# Side-chain recognition between a minibinder and a pyrophosphokinase

The target was 2-amino-4-hydroxy-6-hydroxymethyldihydropteridine pyrophosphokinase from Bacteroidota, represented by this sequence: MHTAYLGLGSNLGNRKRNMLDAVTLLNEYVGEVVSSSSYYESEPWGFDSPNKFINMCVRVSTPLSPDQLLAATQRVERLLGRTEKSRHGIYEDRIIDIDILLFDDVHVDAPNLTIPHPQMYERDFVMVPLREVLEG

The starting design was a helical minibinder of 93 residues: MSEIERRIERVNRKLEELSEQLAEIERSELTPALVARLERIGRAYRRQLEELYEIADELEAQGEEEKTDELHDRAMETFVRLARLFRRAAREQ

A model of the two together, with the target as the first chain:
């Protein structure tokens, strides 16, 4: 079993409902959700939108490899209606966005997956909720 | 107290009751009787979640969606506990 930390964000629709739905599906497709953080509200990053984000982190226990975890989180995003055709390189409003922040003590540096997540240390909307589930 | 505030309080109380029942089960060996009880708790949780979503929709239309913040927090906590017990039951059955 591996320990993974996932960051979740939403700025469309009922944001807290989207979070609970995402955690529910993560528990089904990824593994046991061991703990969850409080919500953290933030302004959209990287694009112009009147819709504020809420963010949270979860700690999960999973048998999946990093690549399998990525596929599973992407499946959860699709099931919740993330637009399938977000423009490449353009950030947009999202029902749900799920990032892999940390996976055990592993470093991954692949074209489609970087662990630890490359910008998490620079973002309070990631680091604040992440601290709540680290060694929680 | 408004009608929607009464609905919020009822959902909050029910979620607390479900969490207390889950805590009792967490401390016990999972017999078939306790698994059946866990399944009933799961159905009760889903009913409360549906009511929470209806309350949230009404408050969103009024620009007051933050009034359900504590309910969503409690629903998340209850879900995590419920999910852990269902996983334990699946391993032991």
């Amino acid at each position: 079993m591996h320990t993974a930390y996932l960051g979740l964000g939403s700025n469309l629709g009922n944001r807290k409902r989207n979070m609970l739905d995402a955690v529910t599906l993560l528990n089904e497709y990824v593994g046991e959700v061991v703990s969850s953080s409080s919500y953290y509200e933030s302004e959209p990053w990287g694009f112009d939108s009147p819709n504020k984000f809420i963010n949270m982190c979860v700690r999960v226990s999973t048998p999946l490899s990093p690549d399998q975890l990525l596929a599973a989180t992407q499946r959860v995003e699709r099931l919740l209606g993330r637009t399938e055709k977000s423009r490449h390189g353009i950030y947009e409003d999202r029902i749900i966005d799920i990032d892999i922040l940390l996976f055990d003590d592993v470093h991954v540096d692949a074209p489609n997956l970087t662990i630890p997540h490359p910008q998490m240390y620079e973002r309070d909307f990631v680091m604040v909720p992440l601290r709540e589930v680290l060694e929680g | 107290m408004s009608e929607i505030e009464r609905r919020i309080e009822r959902v909050n109380r029910k979620l607390e009751e479900l969490s207390e029942q889950l805590a009792e089960i967490e401390r016990s060996e999972l017999t078939p009787a306790l698994v059946a009880r866990l399944e009933r708790i799961g159905r009760a949780y889903r009913r409360q979640l549906e009511e929470l979503y209806e309350i949230a929709d009404e408050l969103e239309a009024q620009g007051e969606e933050e009034k359900t913040d504590e309910l969503h927090d409690r629903a998340m906590e209850t879900f995590v506990r419920l999910a852990r017990l269902f996983r334990r039951a699946a391993r032991e059955q």

The site centred on a target helix bearing the nonpolar Met19, Leu20 and Val23, together with Met56 from a strand. Around this patch lay more polar target residues: Asn14, Arg15, Lys16 and Arg17 toward one end, Asn27 and Glu32 toward the other. The binder approached mainly through its third helix, with support from the second.

All structures and effects described here were computed, not measured. Each candidate carried one substitution in the binder and was compared with its parent, the best design up to that point.

1. For the binder carrying Phe79Leu, predicted association with the target was on par with that of the parent, which was retained. On helix 3, phenylalanine had lain against target Leu20, Val23, Thr24 and Asn27, whereas leucine reached only the first two. Binder Ala75 also came to rest on target Leu20. An aromatic ring appeared unnecessary here.

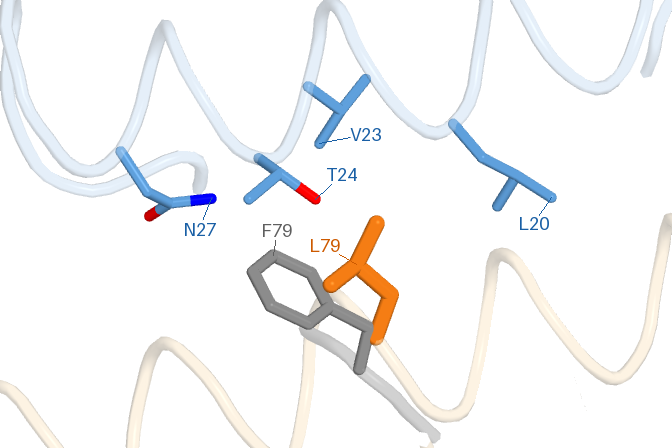
Phe79Leu, with the old side chain in gray, the new one in orange, and target Leu20, Val23, Thr24 and Asn27 in blue. In every panel, a dashed line is a polar contact in that particular model; the text goes by what most predictions agree on, which may be fewer bonds.

2. In the computational screen, Phe79Gln was predicted to weaken binding, and it was set aside. Glutamine exchanged the ring's packing along the target helix for a hydrogen bond to target Thr24. That bond probably did not repay the cost of drawing an amide out of water beside a largely nonpolar surface.

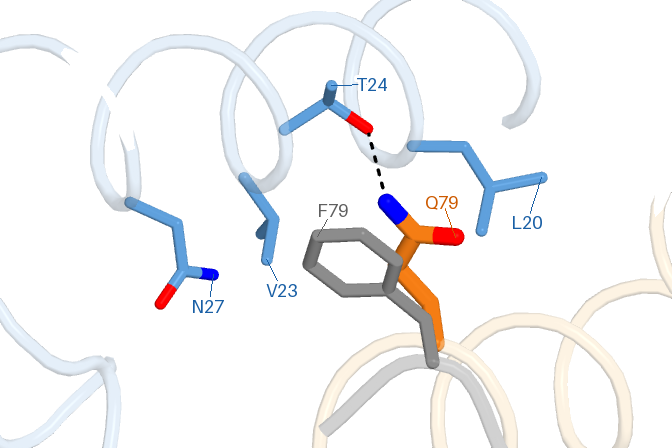
Phe79Gln beside target Leu20, Val23, Thr24 and Asn27.

3. With Met76Arg, the binder was expected to bind far less tightly, so methionine stayed. From the middle of helix 3, it had nestled among target Met19, Leu20, Val23 and Met56. The arginine variant could not be placed reliably on the target, leaving its contacts unknown, but a charged group would plausibly be ill suited to this hydrophobic patch.

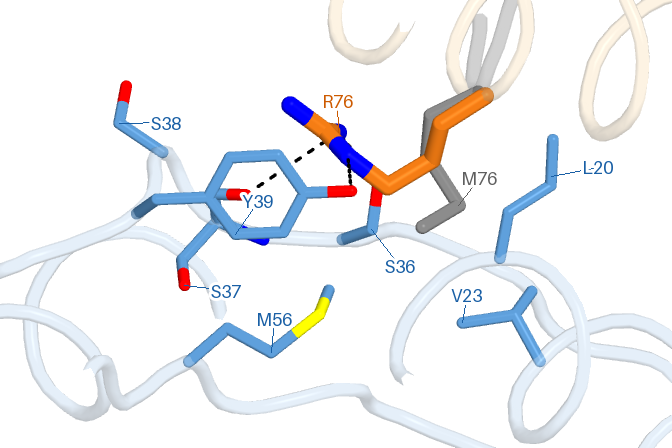
Met76Arg with target Leu20, Val23, Ser36 to Tyr39, and Met56.

4. The binder bearing Met76Tyr was predicted to adhere much more poorly than the parent and was dropped. No dependable binding geometry emerged. Tyrosine offers ample nonpolar surface, but its rigid, hydroxyl-tipped ring may be unable to follow the contour that flexible methionine occupied.

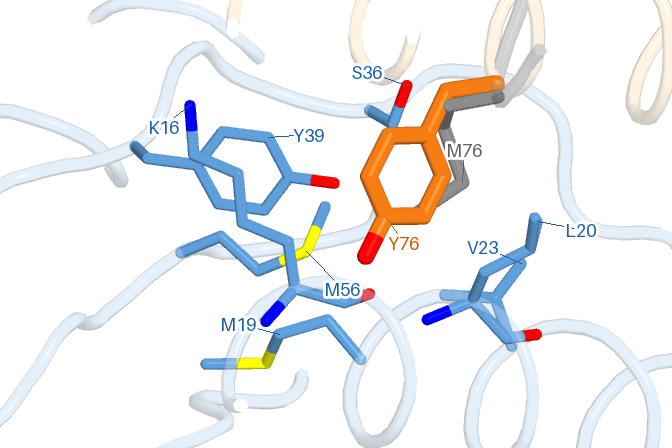
Met76Tyr laid onto the parent's pose, among target residues including Met19, Leu20, Val23 and Met56.

5. The Glu65Met variant's modelled grip on the target was tighter than before. Near the start of helix 3, glutamate had formed a salt bridge with target Arg15; methionine instead lay against Gly13 and Asn14 of the target loop. Binder His72 gained contact with target Arg17, while binder Asp69 lost its salt bridge to target Lys16. Close packing on the loop may have been worth more than ion pairs, for which water competes. This candidate became the parent.

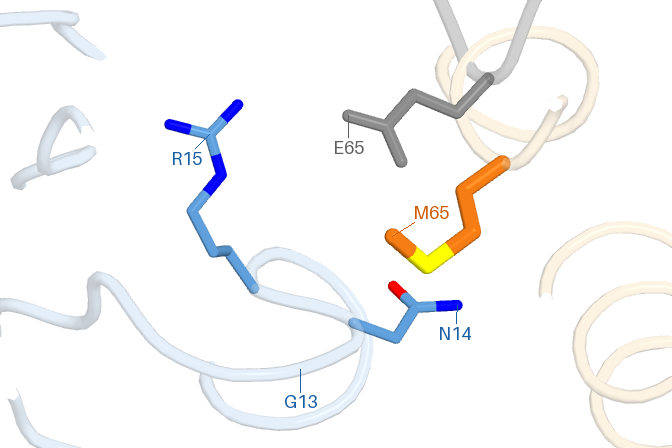
Glu65Met beside target Gly13, Asn14 and Arg15.

6. According to the structural model, Asp73Glu increased binding to the target. In the parent, this helix 3 aspartate had paired with target Lys16 and rested against target Tyr39. Glutamate preserved both interactions and also packed against the lysine, suggesting that an extra methylene improved the fit while keeping the complementary charge. The substitution was carried forward with Glu65Met.

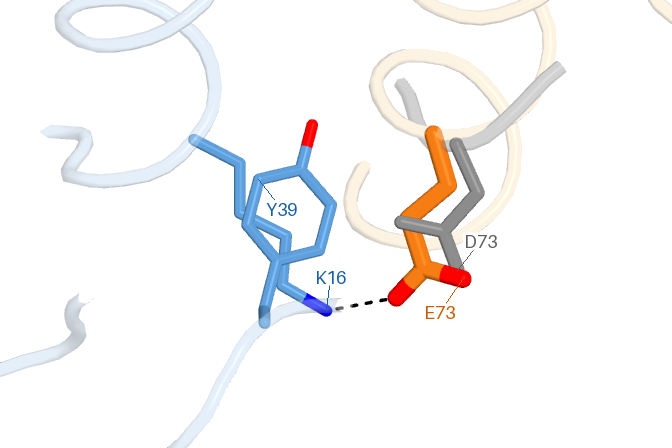
Asp73Glu with target Lys16 and Tyr39.

7. For the binder carrying Ile25Val, computed association was comparable to that of the parent. The position lay on helix 1, where neither side chain made lasting contact with the target, so removing a methyl group presumably mattered little to the interface. Isoleucine was kept.

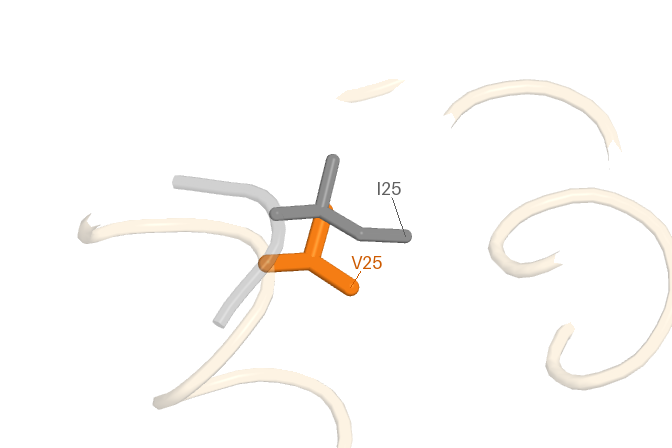
Ile25Val, with no target residue near enough to be drawn.

8. In the screen, Ala56Gln was predicted to weaken binding and was not adopted. Both side chains at this helix 2 position only grazed target Asn14 and Arg17. Elsewhere, polar contacts formed, but binder Met65 lost its packing against target Gly13, as did binder Glu73 against target Lys16. The larger residue may have shifted the binder's seating, although its own contacts did not explain the result.

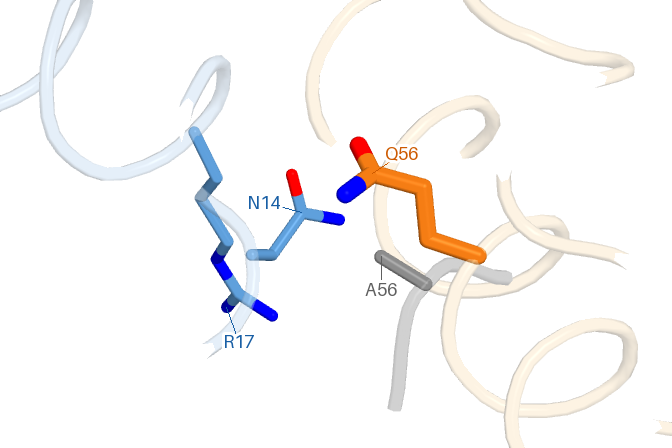
Ala56Gln near target Asn14 and Arg17.

9. With Glu73Leu, the binder was expected to bind much less tightly, and glutamate remained. Leucine gave up the salt bridge and packing with target Lys16 and merely brushed target Ser37, Ser38 and Tyr39. Binder Met65 also withdrew from target Gly13, and binder His72 from target Arg17. New contacts elsewhere, including packing around target Leu20, apparently could not offset the loss of both charge and fit.

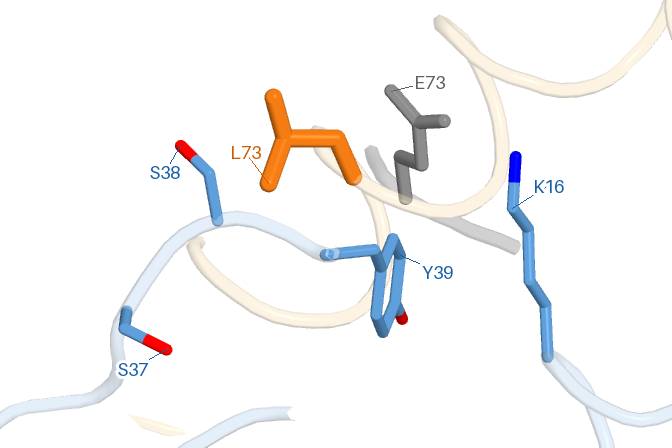
Glu73Leu with target Lys16, Ser37, Ser38 and Tyr39.

10. The binder bearing Asp57Asn was predicted to adhere about as well as the parent, which stayed in place. On helix 2, a salt bridge to target Arg17 became a hydrogen bond to the same residue. A neutral acceptor of similar shape seemed an adequate partner for this arginine.

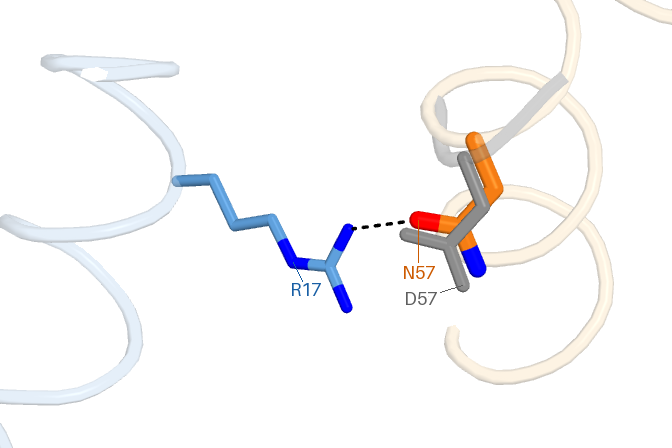
Asp57Asn beside target Arg17.

11. The Met76Gly variant's computed grip was far looser than the parent's, and the candidate was discarded. Its placement on the target was uncertain. Glycine has no side chain to cover target Met19, Leu20, Val23 and Met56, and it also tends to destabilize helices; either effect could have contributed.

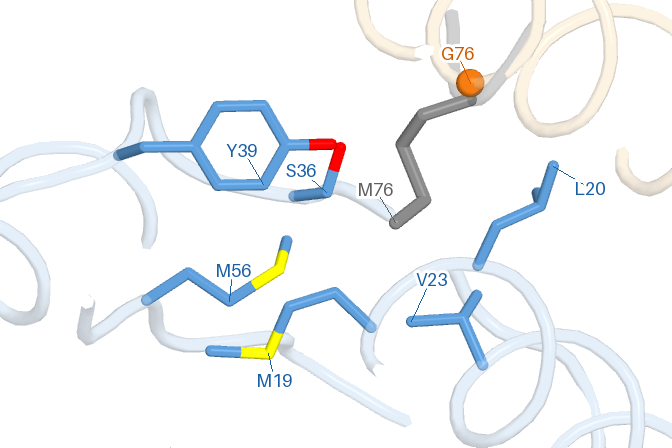
Met76Gly laid onto the parent's pose, with target Met19, Leu20, Val23, Ser36, Tyr39 and Met56.

12. As modelled, Met76Trp greatly decreased binding to the target, and methionine was again retained. The prediction gave no trustworthy arrangement of the complex. Taken with arginine, tyrosine and glycine, the bulky indole suggested that this position required a particular size and shape as well as hydrophobicity.

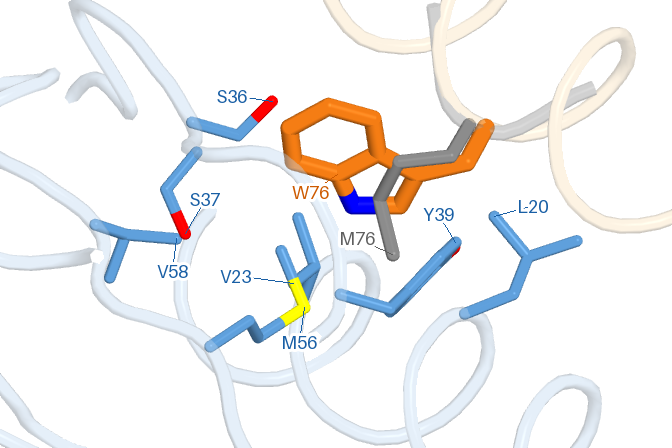
Met76Trp laid onto the parent's pose, among target residues including Leu20, Val23, Tyr39, Met56 and Val58.

13. For the binder carrying Glu73Ile, predicted association was disfavored relative to the parent, which was kept. Isoleucine still packed against target Lys16 and Tyr39 but could not form the salt bridge, and binder Asp69 paired with the lysine instead. This pointed to a contribution from the carboxylate at position 73. The preserved packing may explain why the penalty was smaller than with leucine.

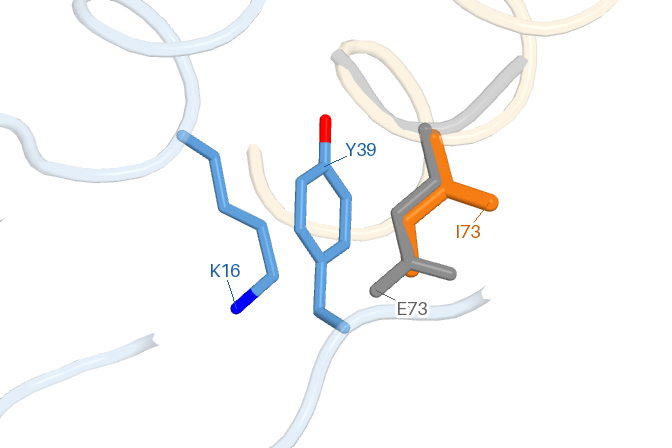
Glu73Ile with target Lys16 and Tyr39.

14. In the computational screen, Val80Met was predicted to leave binding essentially unchanged. From helix 3, valine had only skimmed the target segment from Val33 to Ser36. Methionine settled against target Val33, Ser35 and Ser36, and binder Arg87 gained a salt bridge to target Glu32. The added contacts brought no evident benefit, and valine stayed.

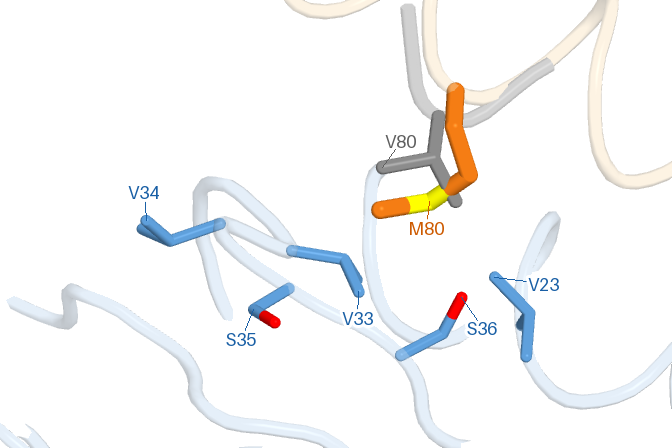
Val80Met beside target Val23 and Val33 to Ser36.

15. With Arg87His, the binder was expected to bind more tightly. Near the end of helix 3, arginine had donated a hydrogen bond to the backbone of target Asn27 and leaned on target Glu32. Histidine kept the Glu32 contact and bonded to the Asn27 side chain. Its compact ring may have sacrificed less conformational freedom than the long arginine chain. The substitution joined Glu65Met/Asp73Glu in the parent.

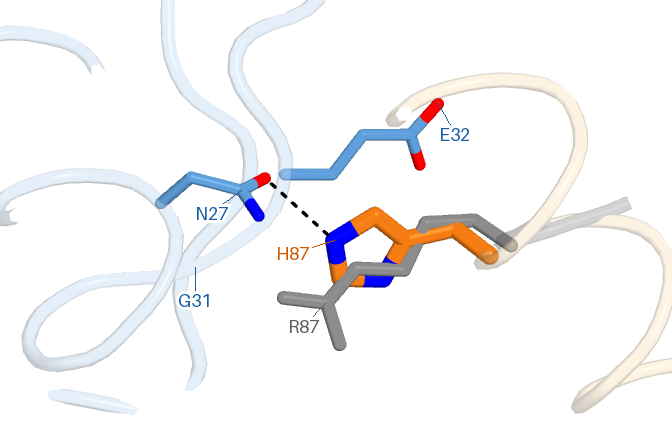
Arg87His with target Asn27, Gly31 and Glu32.

16. The binder bearing Asp69Lys was predicted to adhere far more poorly than the parent and was rejected. Both residues at this helix 3 position packed against target Lys16, but the substitution brought like charges together. Binder Asp57 lost its salt bridge to target Arg17, and binder Met65 left target Gly13 and Asn14, although contacts formed farther along the helix. Repulsion plausibly displaced the binder from the basic end of the site.

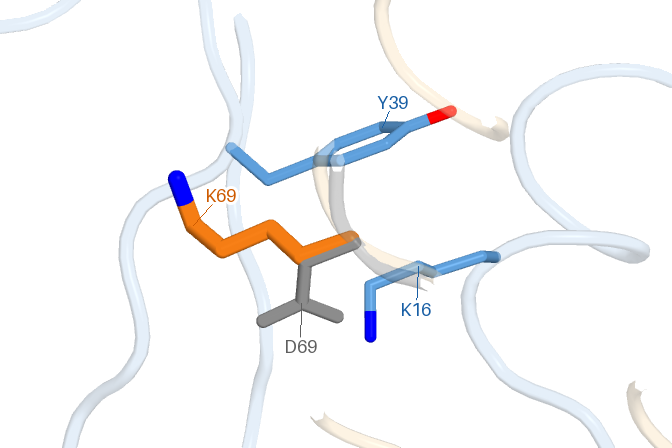
Asp69Lys with target Lys16 and Tyr39, the parent binder laid onto the variant's pose.

17. The Phe79Ile variant's modelled grip was scarcely tighter or looser than before, and phenylalanine was kept. In this parent the ring touched target Val23, Thr24 and Asn27; isoleucine retained only Thr24. Binder Ala56 and Glu60 gained contacts with target Arg17 and Asn14, respectively, while binder Tyr53, Arg84 and His87 gave up interactions. These shifts may have roughly cancelled.

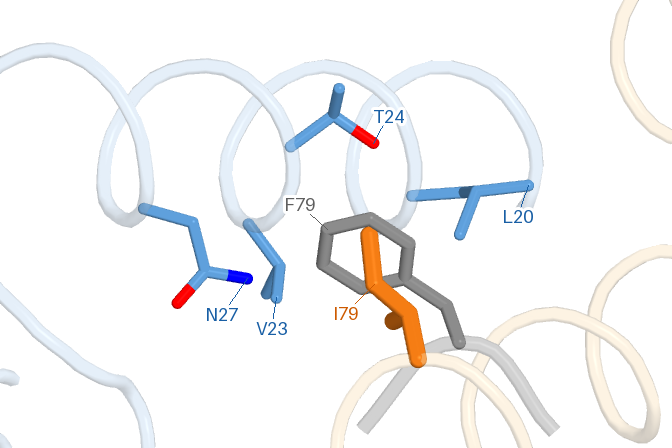
Phe79Ile beside target Leu20, Val23, Thr24 and Asn27.

18. According to the prediction, Phe79Val left binding largely unaffected, and the parent stood. Valine made only glancing contact with target Leu20, Val23 and Asn27, and the surrounding interface adjusted as it had with isoleucine. Since leucine, isoleucine and valine were tolerated and glutamine was not, nonpolar character seemed to matter more here than size.

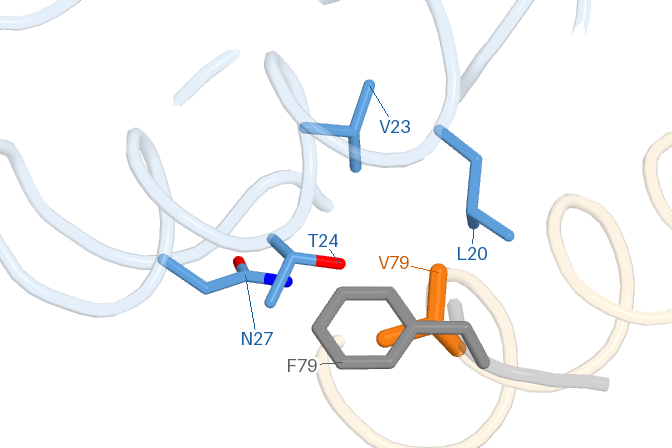
Phe79Val beside target Leu20, Val23, Thr24 and Asn27.

The highest-ranked design was candidate 15, Glu65Met/Asp73Glu/Arg87His, which had a confidently modelled interface and was predicted to bind far better than the start. Its sequence was: MSEIERRIERVNRKLEELSEQLAEIERSELTPALVARLERIGRAYRRQLEELYEIADELEAQGEMEKTDELHERAMETFVRLARLFHRAAREQ

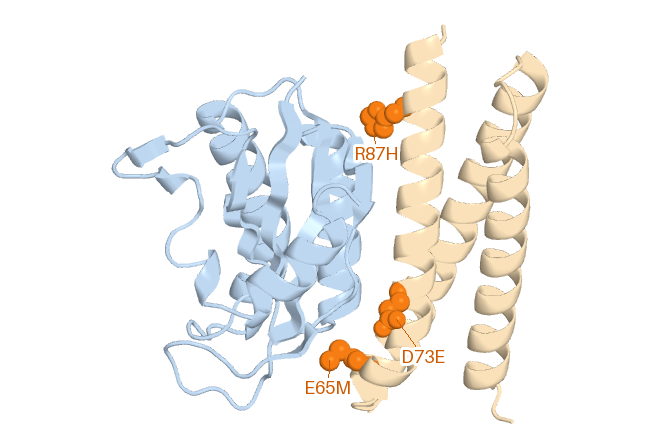
The whole final complex, with the target in pale blue, the binder in pale orange, and the side chains introduced by Glu65Met/Asp73Glu/Arg87His as orange spheres.

At the centre of the site, the predictions favored a helix that set binder Met76 against target Met19, Leu20, Val23 and Met56. Every replacement tried there was heavily penalized. Neighboring binder positions were more permissive: 79 accepted nonpolar side chains of several sizes, and 80 accepted valine or methionine.

At the basic end, the predictions favored binder Met65 against the target loop, with binder Asp69 and Glu73 beside target Lys16. Target Arg17 was served about equally by aspartate or asparagine at binder position 57; binder Tyr53 and His72 also touched it but were never varied. At the opposite end, histidine was preferred to arginine at binder position 87, facing target Asn27, while the untested binder Arg84 and Arg91 engaged target Glu32.

The changes to avoid, on these predictions, were arginine, large aromatics or glycine at binder position 76, glutamine at 56 or 79, a positive charge at 69, and a branched hydrocarbon in place of the carboxylate at 73.